Client: The target is the probable DNA replication complex GINS protein PSF2 from Trichinella.

Target sequence: MEIEEAEFLAEKQIIEMLPNFKAPVLNLMTVTVGPFNPGVVTKAPLWLALLLCEQNRCRILPPSWLNVESLTEIRSAERAAPIFTKLPNPCFFEISTIILQKFSIEVPNADAVKALFHDILDIRMAKLDSSISAFFGSGSAHAVVNNLTSFEIIRIRSFLSDSLSRLNTLEMSANVNPFTVASASTSTSSTN

Starting minibinder: SMEEVRIERRIMMLLGQLMKAIHDLEGKDKNGQPVSLADVQAGKQLVKEIQELLDELEEVMAQ

Consultant: All structures and binding verdicts here are computed rather than measured, resting on how the interface looks in a predicted complex.

Client: True or false: R9L would outperform the starting design in binding the target.

Consultant: False, the two are predicted to tie. In the binder's first helix, R9 only grazes target V144 and V145, while leucine rests against target F135. That hydrophobic contact brings no evident gain, so the starting design remains the baseline.

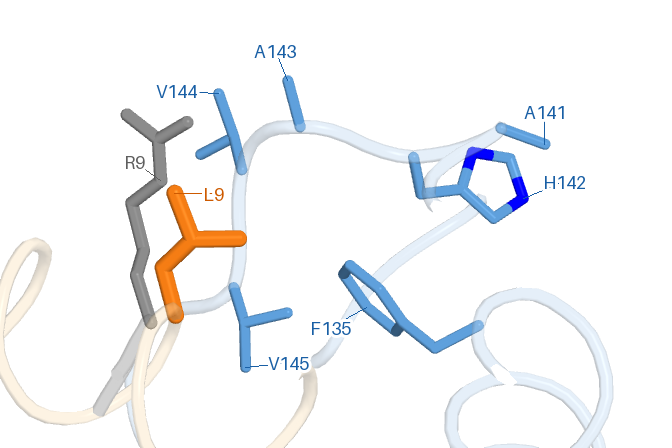
R9L near target F135, V144 and V145, with the old side chain gray, the new one orange and target residues blue. Dashes in these pictures mark polar contacts in a single prediction; the text goes by what most predictions agree on, which may be fewer bonds.

Client: Could L54Y boost the binder's affinity?

Consultant: No, predicted binding falls. In the second helix, tyrosine keeps leucine's contacts with target I153, I156 and R157 and adds a hydrogen bond to the I153 backbone. However, binder E8 loses its hold on target N146 and L148, and binder E58 leaves I153. The larger ring may nudge the binder out of position.

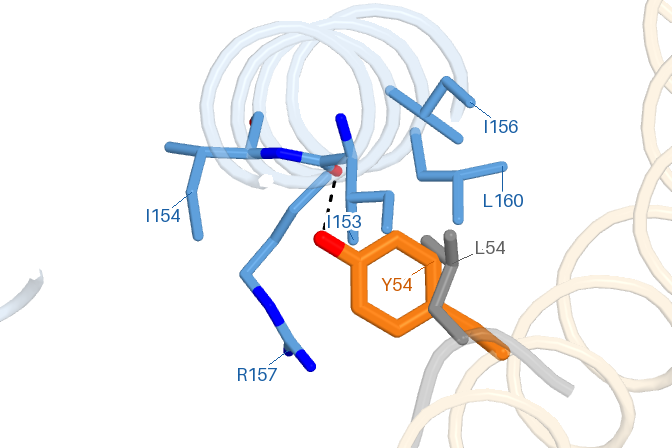
L54Y beside target I153, I156 and R157.

Client: Is it true that L15K would leave binding unaffected?

Consultant: Yes, it is predicted to be essentially unaffected. L15, in the first helix, lies against target I132, I156 and F159. Lysine retains only F159 but hydrogen-bonds to the target's L128 backbone. Binder I11 picks up I156, which may help compensate. The baseline stays.

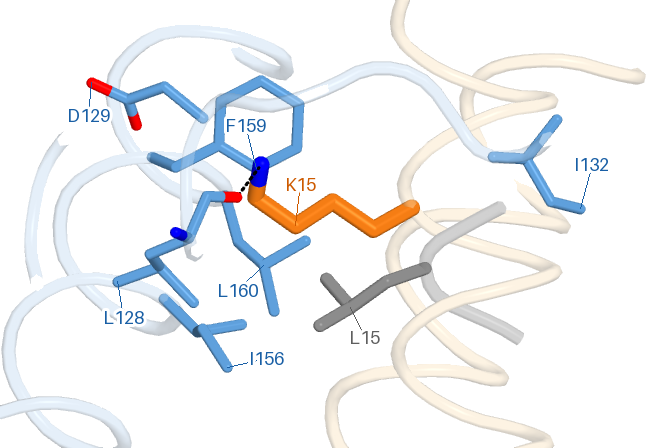
L15K among target L128, I132, I156 and F159.

Client: Is M13V worth synthesizing if my goal is tighter binding?

Consultant: Probably not, as modelled binding looks unchanged. M13 reaches from the first helix to target F135, whereas the shorter valine makes no lasting contact. That interaction seems dispensable.

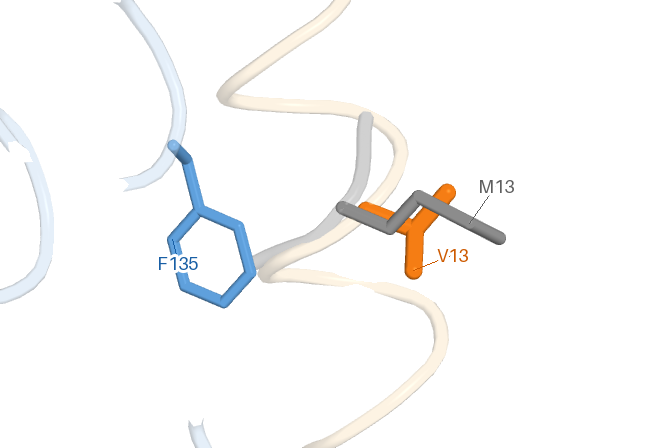
M13V near target F135.

Client: True or false: a candidate combining M19L, L37F and L54V would outperform the baseline.

Consultant: False, a tie is expected. Binder residue 19 keeps target I132 and F136 but loses F159. In the second helix, F37 retains target E171 without A174 or N175, and V54 retains R157 without I153 or I156. New contacts from binder I11 and V47 to target I156 and L160 may offset these losses. Nothing carries forward.

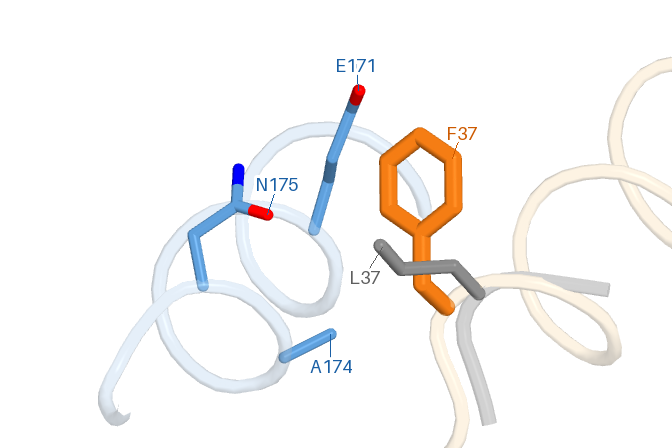
L37F beside target E171, A174 and N175.

Client: Could E8Q strengthen binding?

Consultant: Yes, the prediction is tighter binding. E8, in the first helix, already touches target loop residues N146 and L148 and hydrogen-bonds to the L148 backbone. Glutamine keeps all that, touches V145, and adds hydrogen bonds to N146 and the N147 backbone. Its amide can donate as well as accept hydrogen bonds, which probably suits this loop better than a carboxylate. E8Q enters the baseline.

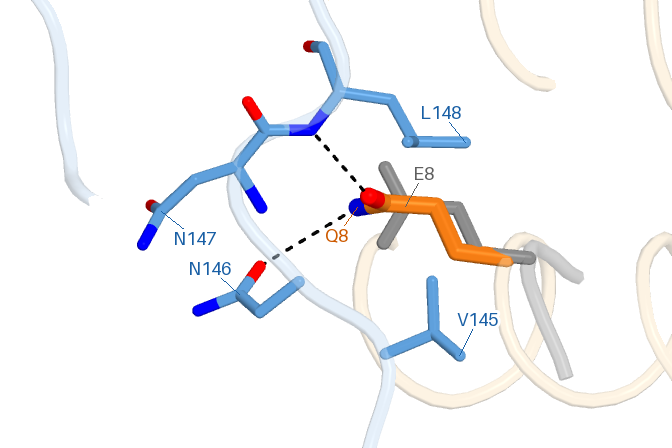
E8Q against target V145, N146, N147 and L148.

Client: Would K20R, I50R and D55P together leave binding unaffected?

Consultant: No, predicted binding drops sharply. In the baseline, binder K20 touches target F136, I50 touches target L160, and D55 forms a salt bridge with target R157. The candidate cannot be placed reliably, so its contacts are unknown. Proline removes the acid and may disrupt the second helix, while arginine brings charge beside L160, but the blame cannot be divided.

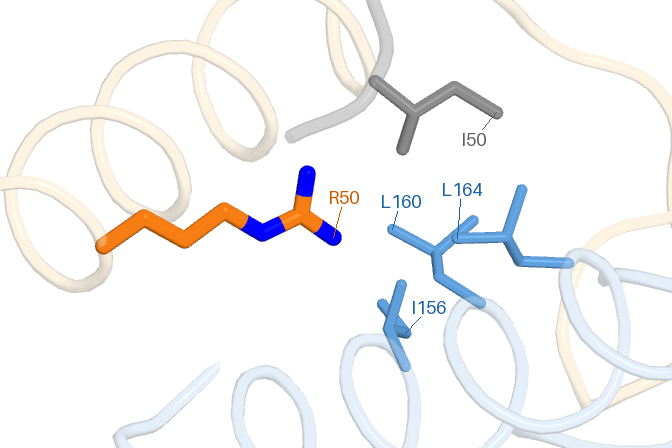
I50R near target I156, L160 and L164, with the candidate laid onto the earlier design's pose.

Client: Is I50Q worth making for tighter binding?

Consultant: Yes, the predictions suggest it is. Glutamine lies against target L160 just as isoleucine does. Elsewhere, binder I11 gains target I156 and binder I22 loses target R166. These small shifts do not clearly explain the improvement. The baseline now carries E8Q and I50Q.

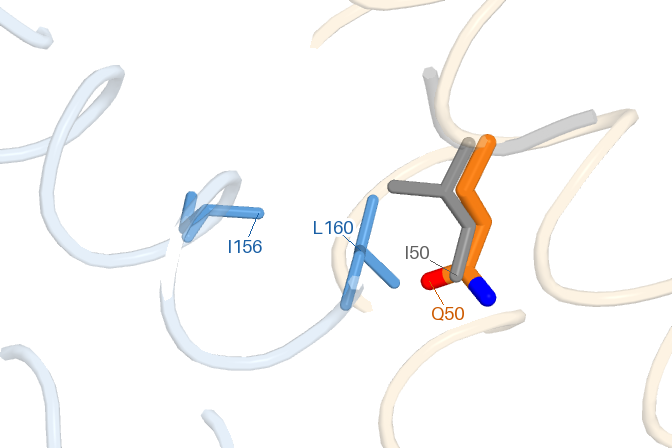
I50Q beside target I156 and L160.

Client: True or false: R9N, H23E and L25E together would beat the baseline.

Consultant: False, the candidate is predicted to do far worse. Along the baseline's first helix, R9 hardly reaches the target, H23 touches target F136, and L25 touches target L170. No dependable binding arrangement emerges for the candidate. Placing acids against hydrophobic residues is a plausible cause, though no substitution is isolated.

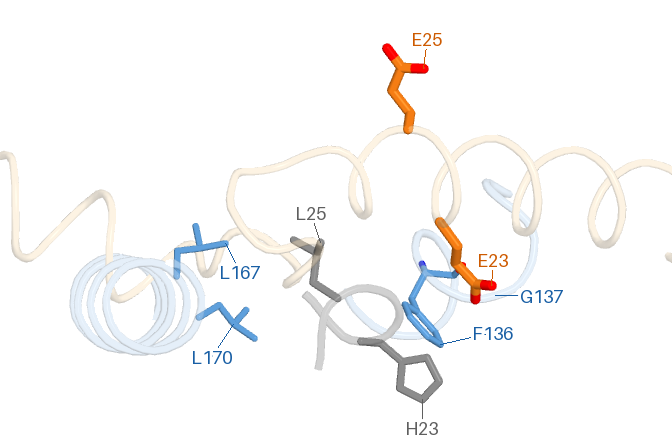
L25E and H23E near target L170 and F136, with the candidate laid onto the earlier design's pose.

Client: Could M12L boost affinity?

Consultant: No, it is expected to reduce binding. M12, in the first helix, nestles among target L128, S131, I132, F135 and V145. Leucine keeps only F135 and V145. It is similarly hydrophobic, but its shorter, branched shape apparently leaves this largely nonpolar pocket underfilled.

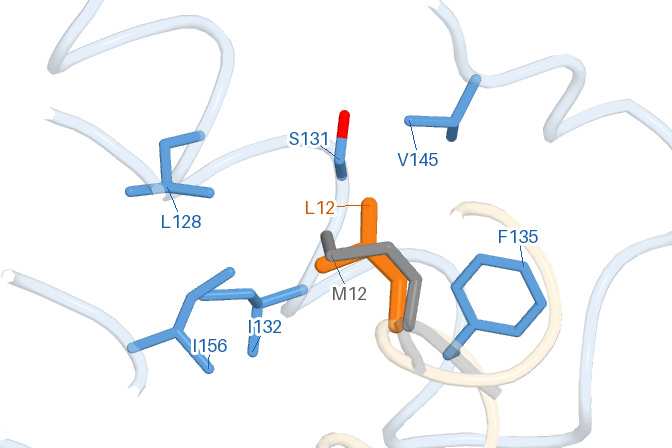
M12L among target L128, S131, I132, F135 and V145.

Client: Is it true that combining I11F, L25S and E58Q would leave binding unaffected?

Consultant: No, modelled binding falls steeply. Binder residues 11 and 25 still touch target I156 and L170, respectively, though serine offers much less nonpolar surface. In the second helix, E58's salt bridge with target R157 becomes a hydrogen bond from neutral glutamine. Binder Q8 also loses its hydrogen bonds to target N146 and L148. Any of these changes could contribute.

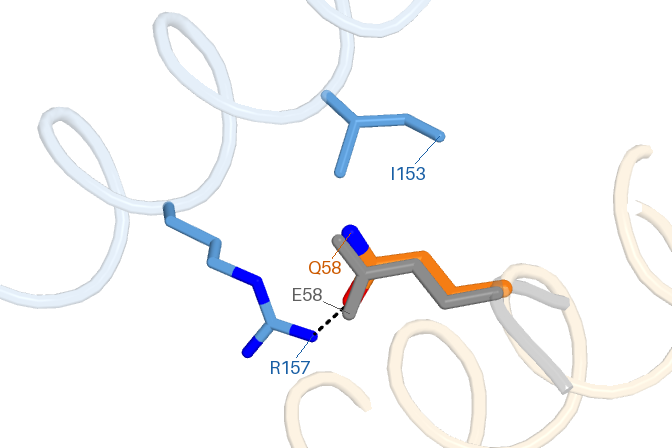
E58Q beside target I153 and R157.

Client: Is a candidate with Q8E, I22L and Q51Y worth synthesizing?

Consultant: No, it is predicted to bind worse. Returning binder residue 8 to glutamate forfeits the hydrogen bonds to target N146 and N147. L22, in the first helix, adds target R166 to S163 and L167. In the second helix, Q51 scarcely meets the target, whereas tyrosine rests on its L160 and hydrogen-bonds to its S161 backbone. Given the E8Q result, the reversal is the likeliest culprit.

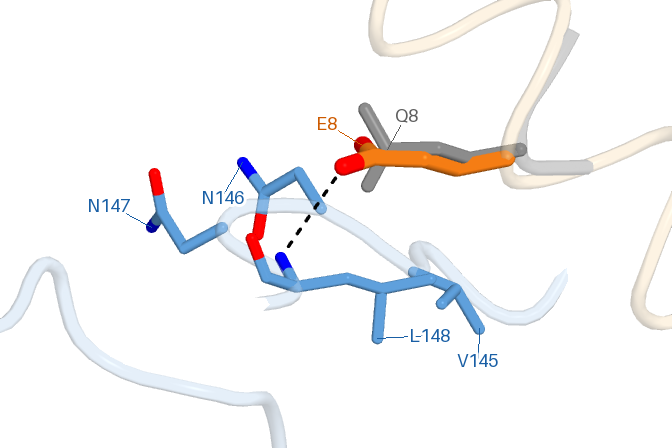
Q8E against target V145, N146, N147 and L148.

Client: True or false: G43W would outperform the baseline.

Consultant: False, it is expected to underperform. G43, in the second helix, only brushes target L167, and tryptophan makes firmer contact there. Yet binder Q8 loses its hydrogen bond to target N146, and binder H23 leaves target F136. Despite some added contacts elsewhere, the bulk may unsettle the overall fit.

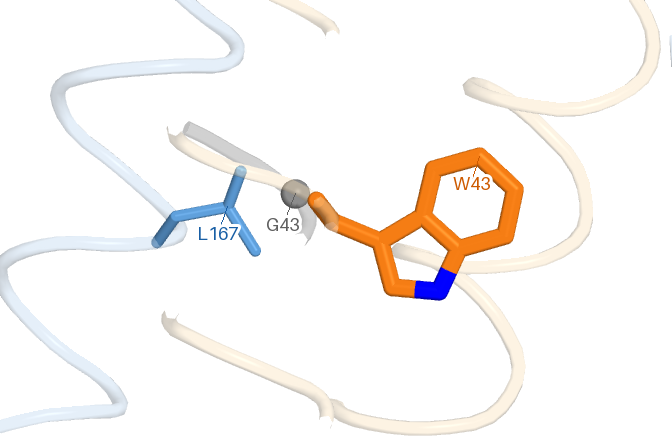
G43W beside target L167.

Client: Could L15Q tighten binding?

Consultant: No, predicted binding stays level. Like lysine, glutamine keeps target F159 and gives up I132 and I156. This position seems to tolerate long polar side chains despite its hydrophobic surroundings. The baseline keeps leucine.

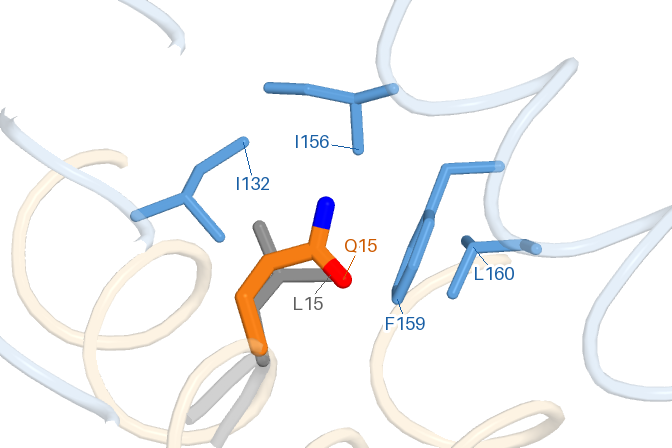
L15Q among target I132, I156 and F159.

Client: Would R9N, M12F and Q51Y together leave binding unaffected?

Consultant: No, binding is predicted to rise. Unlike the loosely engaged R9, binder N9 settles against target V144 and V145 and hydrogen-bonds to the V145 backbone. F12 keeps all of methionine's contacts and adds target L148 and I156, suggesting a better-filled pocket. Y51 again meets target L160 and the S161 backbone. R9N and Q51Y also appear in weaker combinations, and no substitution here can take sole credit. All three join the baseline.

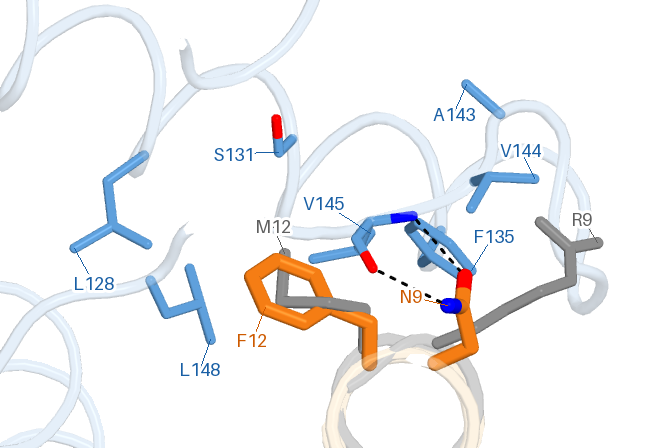
M12F and R9N among target L128, S131, F135, V144, V145 and L148.

Client: Which design comes out best overall?

Consultant: The one carrying E8Q, R9N, M12F, I50Q and Q51Y. It is predicted to bind far better than the starting design, with a confidently modelled interface.

Final sequence: SMEEVRIQNRIFMLLGQLMKAIHDLEGKDKNGQPVSLADVQAGKQLVKEQYELLDELEEVMAQ

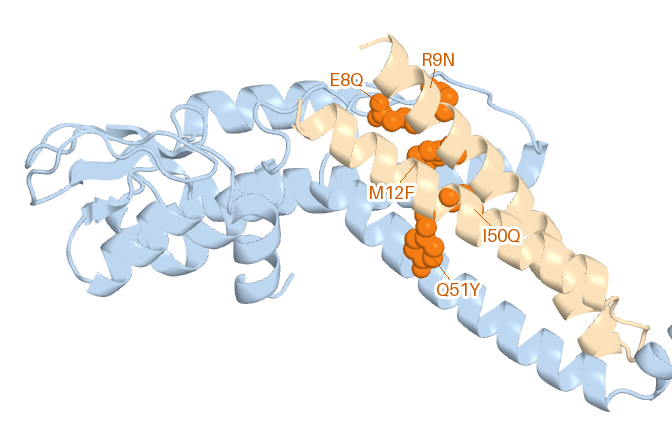
The whole final complex, with the target pale blue, the binder pale orange and side chains that differ from the start as orange spheres.

Client: So what does this target want from a binder?

Consultant: The predictions favor a hydrogen-bonding amide at binder position 8, facing the target's N146 to L148 loop, and a long or aromatic hydrophobic residue at 12, in the pocket around target I132 and F135. Glutamine is preferred to isoleucine at 50. Asparagine at 9 and tyrosine at 51 reach the target backbone, though their support comes only from a combination.

The best model also retains nonpolar binder residues 19, 22, 25 and 54 against the target's helices. Salt bridges join binder E26 to target R166, binder K44 to target E171, and binder D55 and E58 to target R157, although none is assessed alone. Binder positions 13 and 15 appear forgiving.

The predictions disfavor glutamate at 8, leucine at 12, tryptophan at 43 and tyrosine at 54. Less certainly, they argue against acids at 23 and 25, serine at 25, arginine at 50, proline at 55 and removing the charge at 58.